# Side-chain replacements in a minibinder against a Bacillales cupin

Target, a cupin from Bacillales: MKFFRFDEEVKRSITAFNSRNVGISPIMKSAAPSQIGCMHFSGDSVLGMHPATCPQLFLVTDGSGWVKLRGEDPVPVEAGTAVFWETGEEHESGSANGMTAFVMEGEHFSPEKFMPALTPVKYNKN

Starting binder: HEEEEEKRVIIYIFIVWFKDKNGKKRNALVIIQIKSDASEEEEEKLEELAFEELLEAIEELVGDPGPRLFELNFDFPFEEDD

Here is the predicted structure of the unmutated complex.
């Protein structure tokens, strides 16, 4: 399980066309078909433990929640956090107060080419 | 009449962060699909071209309170009716 950031502090600022308060965060490039969905986590929600059937990118855009691997403690996530699971990683996700995330599934993801790595400090302490 | 060079689809994904007309922070996921016969050297430029196309569409993306996911489709080289 790897973590990346795409929040407003790492975005490209836009001044073209008299734009104000607009930023763009590059996420990925893919040459293969990808499936993209949006997950809406209600309060006290859990998407139960299951394996990633292919490489999977989980982009939190609103709210906060947690992700975990089987047998490990939950890691907090918030808007601007991306989570990457490799094929076969058993993972679970949820939210106490609500979260929205885009989920991308496909092949040949290289999130490190587009998003700075995030080291989850304080979030992994038990 | 189906003379086509072998074009592949390349997908670029961006998140756009903006404020709506009420000052509320919003975001949208933008999918840019490019059908391309670009050479290896031209392929290195496709991300910047995708970014330029996103910039040209930005007013439509952020001016409407509609869907938070946008898909834009282009052929490279960009061609009109001819």
């Amino acid at each position: 399980m790897k973590f990346f950031r795409f929040d407003e502090e790492v975005k490209r600022s836009i001044t073209a066309f008299n734009s104000r308060n607009v930023g763009i965060s590059p996420i990925m490039k893919s040459a293969a078909p990808s499936q993209i969905g949006c997950m809406h986590f209600s309060g006290d929600s859990v998407l139960g433990m299951h394996p990633a059937t292919c490489p999977q990118l989980f982009l939190v855009t609103d709210g906060s929640g947690w992700v975990k691997l089987r047998g490990e403690d939950p890691v907090p996530v918030e808007a601007g956090t991306a989570v990457f699971w490799e094929t076969g990683e058993e993972h679970e996700s949820g939210s106490a107060n609500g979260m929205t995330a885009f989920v991308m599934e496909g092949e040949h993801f290289s999130p490190e080419k587009f998003m700075p790595a995030l080291t989850p400090v304080k979030y992994n302490k038990n | 009449h189906e003379e086509e060079e072998e074009k592949r689809v390349i997908i670029y994904i961006f998140i756009v962060w903006f404020k709506d007309k009420n000052g509320k922070k919003r975001n949208a996921l933008v999918i840019i699909q490019i059908k391309s016969d670009a050479s290896e050297e031209e392929e290195e430029k496709l991300e910047e071209l995708a970014f330029e196309e996103l910039l040209e569409a930005i007013e439509e993306l952020v001016g409407d309170p509609g869907p938070r996911l946008f898909e834009l489709n282009f052929d490279f080289p960009f061609e009109e009716d001819d």

All structures here are computed, and every effect on binding comes from a calculation on the interface rather than from an experiment.

1. The first mutant changes isoleucine 11 to aspartate, tryptophan 17 to tyrosine and leucine 69 to phenylalanine. In the binder's first strand, Ile11 pairs backbones with target Ser30, while Trp17 lies against target Phe6, Asp7, Glu8, Lys11 and Gly23. Leu69, in the third strand, touches target Phe102. The mutant scores below the starting design, which remains the baseline. No reliable pose emerges, so the contacts cannot explain the loss.

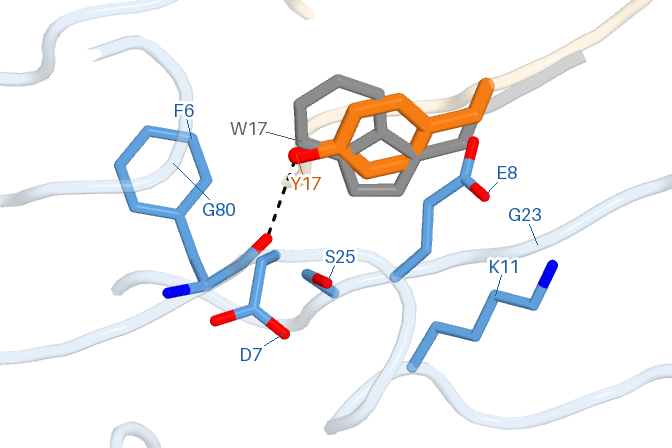
Tryptophan 17 to tyrosine near target Phe6, Glu8 and Ser25, with the old side chain gray, the new one orange and target residues blue. Only one of the repeated predictions is pictured each time, with dashes for its possible hydrogen bonds; the text counts only contacts that most of the models share.

2. Next come isoleucine 11 to glutamine and phenylalanine 14 to methionine. Ile11 offers only its backbone bond to target Ser30, and Phe14 rests on target Ile24 and Pro26. Predicted binding is improved, and both replacements enter the baseline. Gln11 adds hydrogen bonding with Ser30, Met14 keeps Ile24 but leaves Pro26, and binder Glu47 gains a salt bridge to target Lys29. The added polar contacts may outweigh the lost packing, though neither replacement is tested alone.

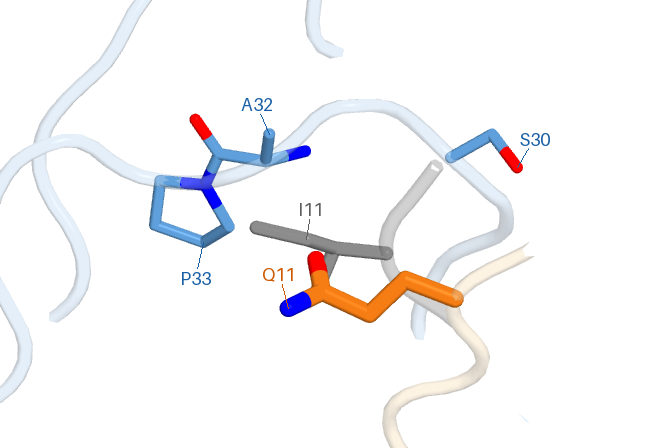
Isoleucine 11 to glutamine beside target Ser30, Ala32 and Pro33.

3. This mutant takes valine 16 to methionine and phenylalanine 18 to alanine. Both first-strand residues only graze the target, Val16 along Val22 to Ile24 and Phe18 at Asn21. The pair is predicted to diminish binding and is dropped. Met16 now packs against target Val22 and Ile24, and Ala18 remains marginal. Binder Gln11 loses its extra bond to Ser30, and removing the ring may weaken the binder's own packing.

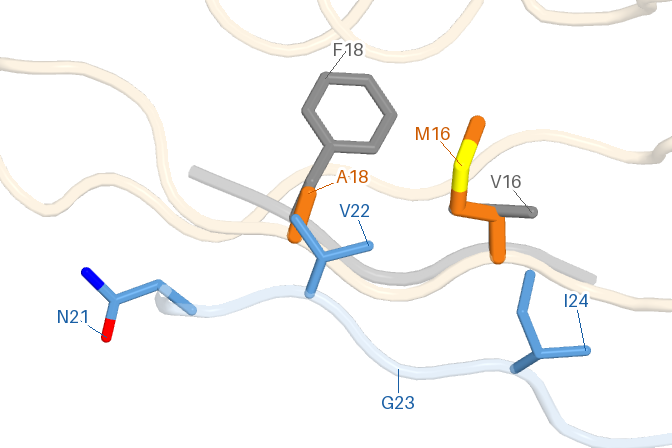
Valine 16 to methionine and phenylalanine 18 to alanine along target Asn21 to Ile24.

4. Here we have tryptophan 17 to phenylalanine, phenylalanine 51 to leucine and arginine 68 to proline. Trp17 hydrogen-bonds to target Ser25 and the Phe6 backbone, helical Phe51 touches target Phe17, and loop residue Arg68 binds target Thr61 and Asp62. The mutant scores far below the baseline and is set aside. Its placement is too uncertain to read contacts from. Proline cannot make a salt bridge and constrains the backbone, making it a plausible but unproven cause.

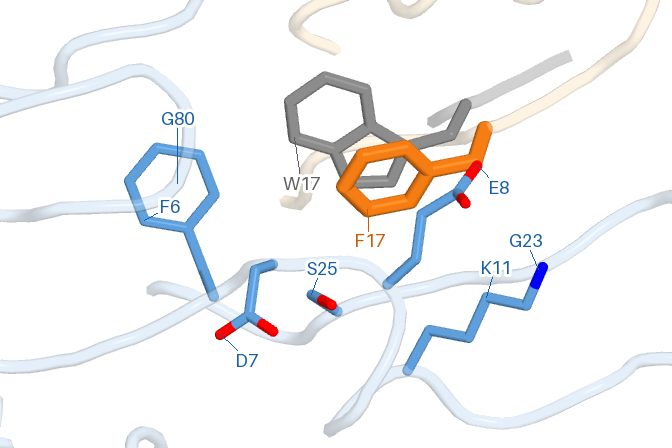
Tryptophan 17 to phenylalanine near target Phe6, Glu8 and Ser25.

5. The replacements are isoleucine 13 to valine, glutamate 52 to lysine and valine 62 to arginine. Ile13 pairs with the target strand at Ile27 and Met28 and touches Met28, Pro33 and Met104; the two helix positions make no lasting contact. Together they are predicted to boost binding, and all are carried forward. Val13 keeps the pairing and nestles among target Ile27, Met28, Ile36 and Met104. Lys52 lies against target Phe17, Arg62 hydrogen-bonds to the backbone of target Arg20 and Asn21, and binder Gln11 reaches the backbone of target Ser34. Long side chains probably help the helix reach this target loop, but the credit cannot be divided.

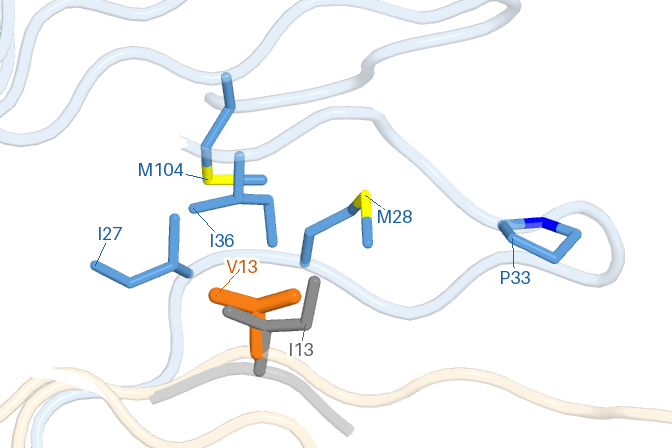
Isoleucine 13 to valine among target Ile27, Met28, Ile36 and Met104.

6. Now the changes are valine 9 to isoleucine and asparagine 27 to lysine. Val9 brushes target Ser30 and Ala31, and Asn27, in the second strand, hydrogen-bonds to target Asp62. Predicted binding is essentially unchanged, so the baseline stays. Ile9 is still peripheral, while Lys27 forms a salt bridge with Asp62 and bonds to the target Thr61 backbone. Binder Trp17 loses its hold on target Phe6, which may cancel any gain.

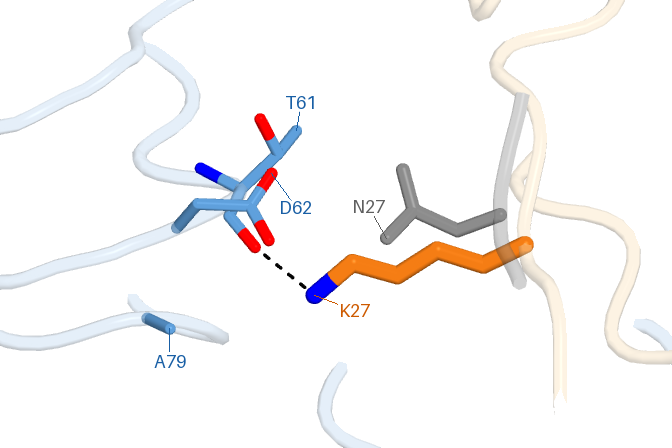
Asparagine 27 to lysine beside target Thr61 and Asp62.

7. Two helix residues are shortened, glutamate 42 to aspartate and glutamate 47 to aspartate. Glu42 has no persistent target partner, and Glu47 forms a salt bridge with target Lys29. Predicted binding is sharply reduced, and neither is kept. Asp47 retains the bridge and Asp42 still touches nothing, so their contacts do not explain the drop. Aspartate suits helices less well than glutamate and may unsettle this one.

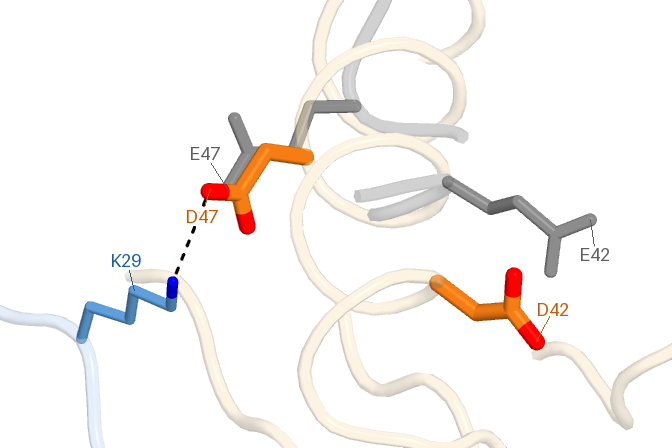
Glutamate 47 to aspartate and glutamate 42 to aspartate, with target Lys29.

8. This mutant combines isoleucine 15 to leucine, tryptophan 17 to phenylalanine and alanine 38 to glutamate. Ile15 packs against target Phe6, Ile27 and Phe102, Trp17 bonds to target Phe6 and Ser25, and Ala38 sits in a loop without steady target contact. It falls far below the baseline in predicted binding and is discarded. Leu15 loses Ile27 and Phe102. Phe17, lacking the indole NH, loses Phe6 and Ser25 but keeps its other packing. Glu38 finds no partner, and the contacts alone do not single out a cause.

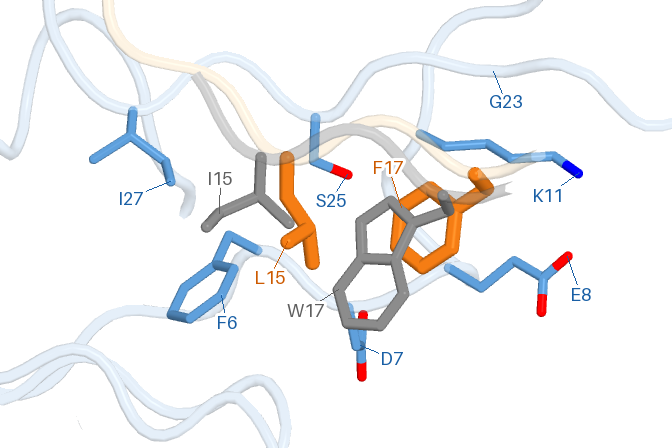
Tryptophan 17 to phenylalanine and isoleucine 15 to leucine near target Phe6, Ser25 and Ile27.

9. Isoleucine 15 to leucine and tryptophan 17 to phenylalanine now appear by themselves, at the same positions flanking target Phe6 and Ser25. The mutant scores about level with the baseline, which is retained. The contacts lost match those in mutant 8, so they seem dispensable here, and that large drop points to Glu38. Perhaps the extra charge disturbs the loop of an already acidic binder.

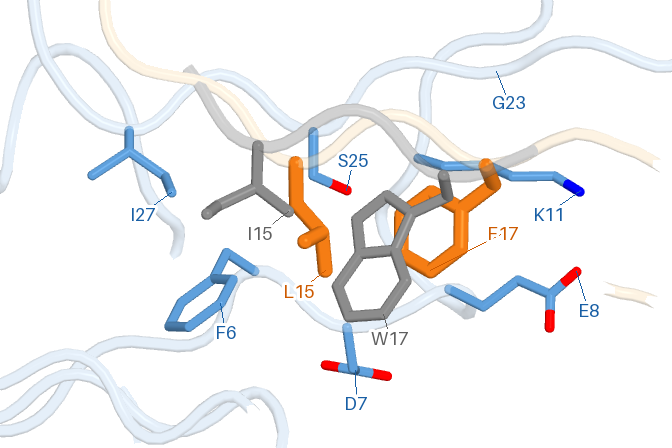
Tryptophan 17 to phenylalanine and isoleucine 15 to leucine, with target Phe6, Glu8 and Ser25.

10. Isoleucine 15 to leucine is paired with glutamate 47 to aspartate. The original residues contact target Phe6, Ile27 and Phe102, and target Lys29, respectively. The combination is predicted to diminish binding and is not adopted. Leu15 again keeps only Phe6 for packing, and Asp47 keeps its salt bridge. Since Leu15 is tolerated in mutant 9 and Asp47 also figures in mutant 7, the shorter acid is the likelier liability.

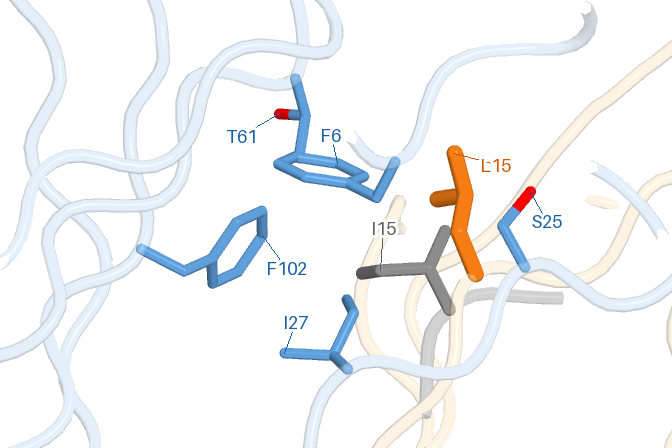
Isoleucine 15 to leucine among target Phe6, Ile27 and Phe102.

11. The next set is valine 16 to isoleucine, asparagine 27 to threonine and leucine 69 to isoleucine. Val16 touches target Ile24, Asn27 bonds to target Asp62, and Leu69 meets target Phe102. Predicted binding is reduced, leaving the baseline in place. Both isoleucines preserve the packing, but Thr27 merely skims target Thr61, and binder Arg68 loses its bond to that residue. Thinner hydrogen bonding around Thr61 and Asp62 is a reasonable explanation.

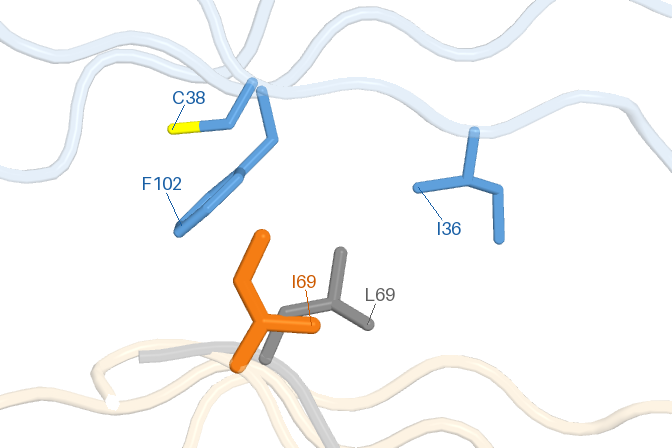
Leucine 69 to isoleucine near target Ile36, Cys38 and Phe102.

12. We turn to glutamine 11 to isoleucine and arginine 62 to aspartate. Gln11 touches target Met28 and Pro33 and bonds to the Ser34 backbone; Arg62 bonds to the backbone of target Arg20 and Asn21. The mutant scores far below the baseline, and both replacements are dropped. Ile11 retains only the pairing with target Ser30, and binder Asp62 loses touch with the target. Neither side chain can donate a hydrogen bond, which probably loosens both ends of the interface.

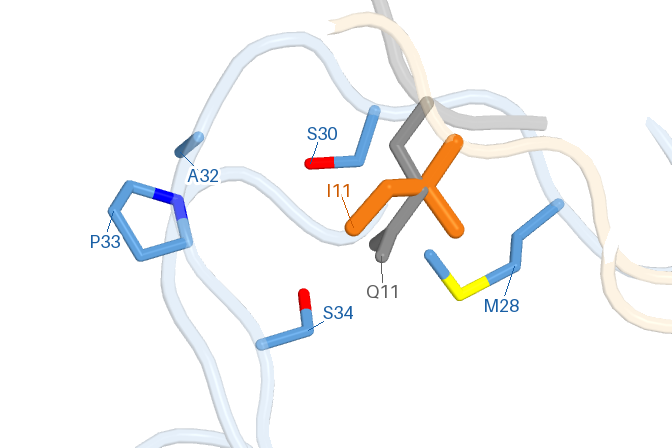
Glutamine 11 to isoleucine beside target Met28, Ser30, Pro33 and Ser34.

13. In the helix, the changes are glutamate 47 to glutamine and leucine 55 to glycine. Glu47 pairs with target Lys29, and Leu55 packs against target Ile14 and Phe17. This is predicted to diminish binding, so the baseline holds. Neutral Gln47 gives up the salt bridge, and Gly55 only skirts target Asn18 and Ser19. Either loss could matter, and glycine may also destabilize the helix.

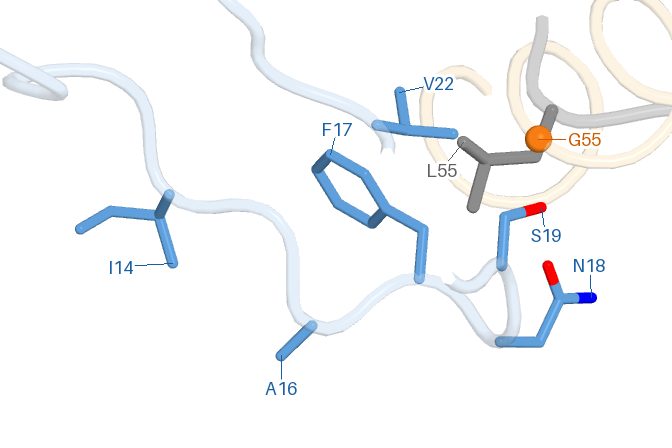
Leucine 55 to glycine near target Ile14, Phe17 and Val22.

14. This mutant carries phenylalanine 51 to leucine and arginine 68 to lysine. Phe51 rests on target Ile14 and Ile24, while Arg68 bonds to target Thr61 and forms a salt bridge with Asp62. It scores above the baseline and takes its place. Leu51 hardly reaches Ile24; Lys68 gives up Thr61 but keeps the bridge and lies against target Phe102. Lysine may suit a spot with both an acid and an aromatic ring, though the smaller residue at 51 could also let the helix settle better.

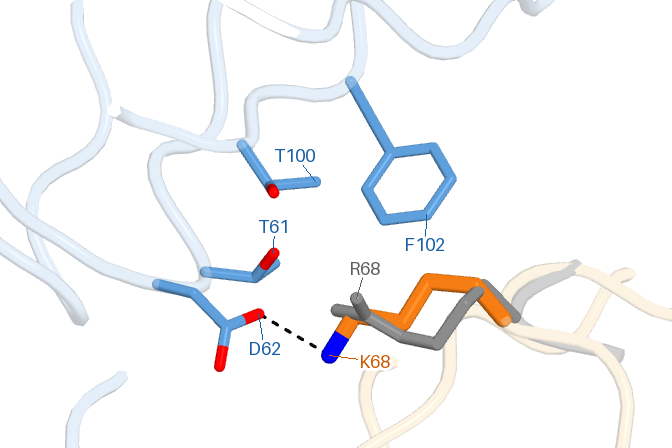
Arginine 68 to lysine beside target Thr61, Asp62 and Phe102.

15. Isoleucine 15 to leucine and tryptophan 17 to phenylalanine return, with aspartate 64 to asparagine. Ile15 touches target Phe6 and Ile27, Trp17 bonds to target Phe6 and Ser25, and loop residue Asp64 has no stable partner. Predicted binding is reduced, and the mutant is passed over. Leu15 loses Ile27, Phe17 loses the side-chain hydrogen bonding, and Asn64 contacts nothing. Mutant 9 implicates Asn64, but the baseline has since changed, so that inference is tentative.

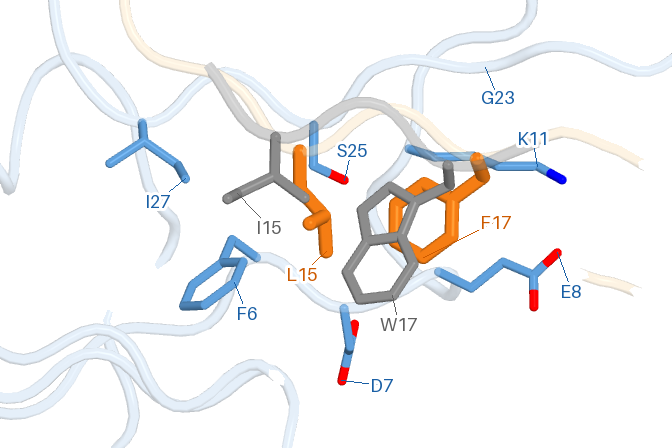
Tryptophan 17 to phenylalanine and isoleucine 15 to leucine against target Phe6, Ser25 and Ile27.

16. Tryptophan 17 to phenylalanine is joined by proline 67 to lysine. Trp17 lies along target Phe6 to Glu8 and Lys11, and Pro67 sits in a loop without lasting target contact. The pair is predicted to diminish binding greatly and is not kept. Phe17 again loses target Phe6 and Ser25, Lys67 gains nothing, and binder Lys19 unpairs from target Asn21. Because Phe17 can be tolerated, I suspect the proline holds the loop beside Lys68 in shape.

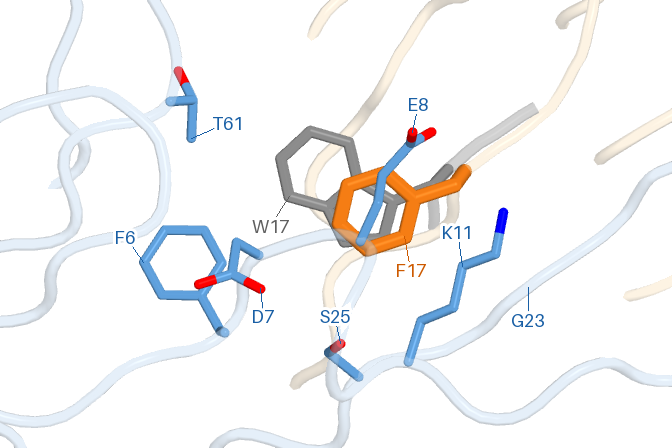
Tryptophan 17 to phenylalanine beside target Phe6, Lys11 and Ser25.

17. Here the replacements are valine 16 to serine and arginine 62 to lysine. Val16 lightly touches target Gly23 and Ile24, and Arg62 bonds to the backbone of target Arg20 and Asn21. The mutant scores far below the baseline and is left aside. Ser16 stays marginal, Lys62 only brushes Asn21, and binder Phe18 and Lys19 lose target Val22 and Asn21. Positive charge alone may not substitute for arginine's broad hydrogen-bonding group, and serine may weaken the strand.

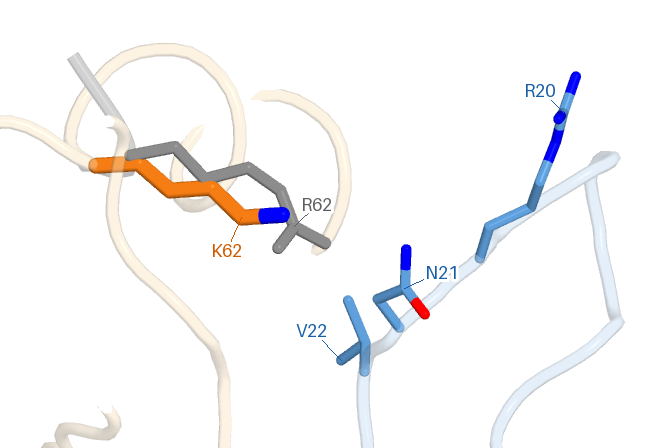
Arginine 62 to lysine near target Arg20, Asn21 and Val22.

The best design is mutant 14, which carries Gln11, Val13, Met14, Leu51, Lys52, Arg62 and Lys68. It has a confidently modelled interface and is predicted to bind far better than the starting design.

Final binder: HEEEEEKRVIQYVMIVWFKDKNGKKRNALVIIQIKSDASEEEEEKLEELALKELLEAIEELRGDPGPKLFELNFDFPFEEDD

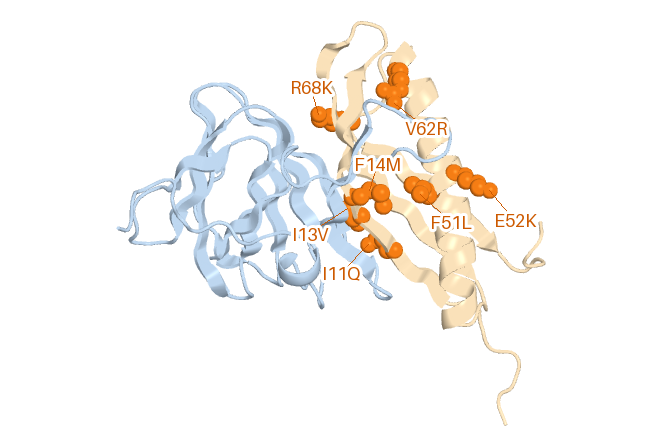
The final complex, with the target pale blue, the binder pale orange and side chains that differ from the start as orange spheres.

For this target, the predictions favor a binder strand that pairs with the target from Asn21 to Ser30, through binder positions 11, 13, 15, 17 and 19. They favor glutamine at 11 to reach the target Ser34 backbone, compact hydrophobic side chains at 13 and 15 for the surface around target Ile27, and an aromatic ring at 17, with tryptophan the safer choice. Hydrophobic residues at binder 29, 31 and 69 cover target Ile36 and Phe102.

On the helix, the favored pattern is glutamate at 47 for target Lys29, leucine at 55 and lysine at 52 against target Phe17, and arginine at 62 for the Arg20 and Asn21 backbone. Target Asp62 is best served by lysine at binder 68 and a donor such as asparagine or lysine at 27. Since most replacements come in groups, these preferences are inferences. The predictions argue against aspartate or glycine at the helix's contact positions, lysine at 62, and casual changes to loop residues such as Ala38 and Pro67, which appear to matter without steadily touching the target.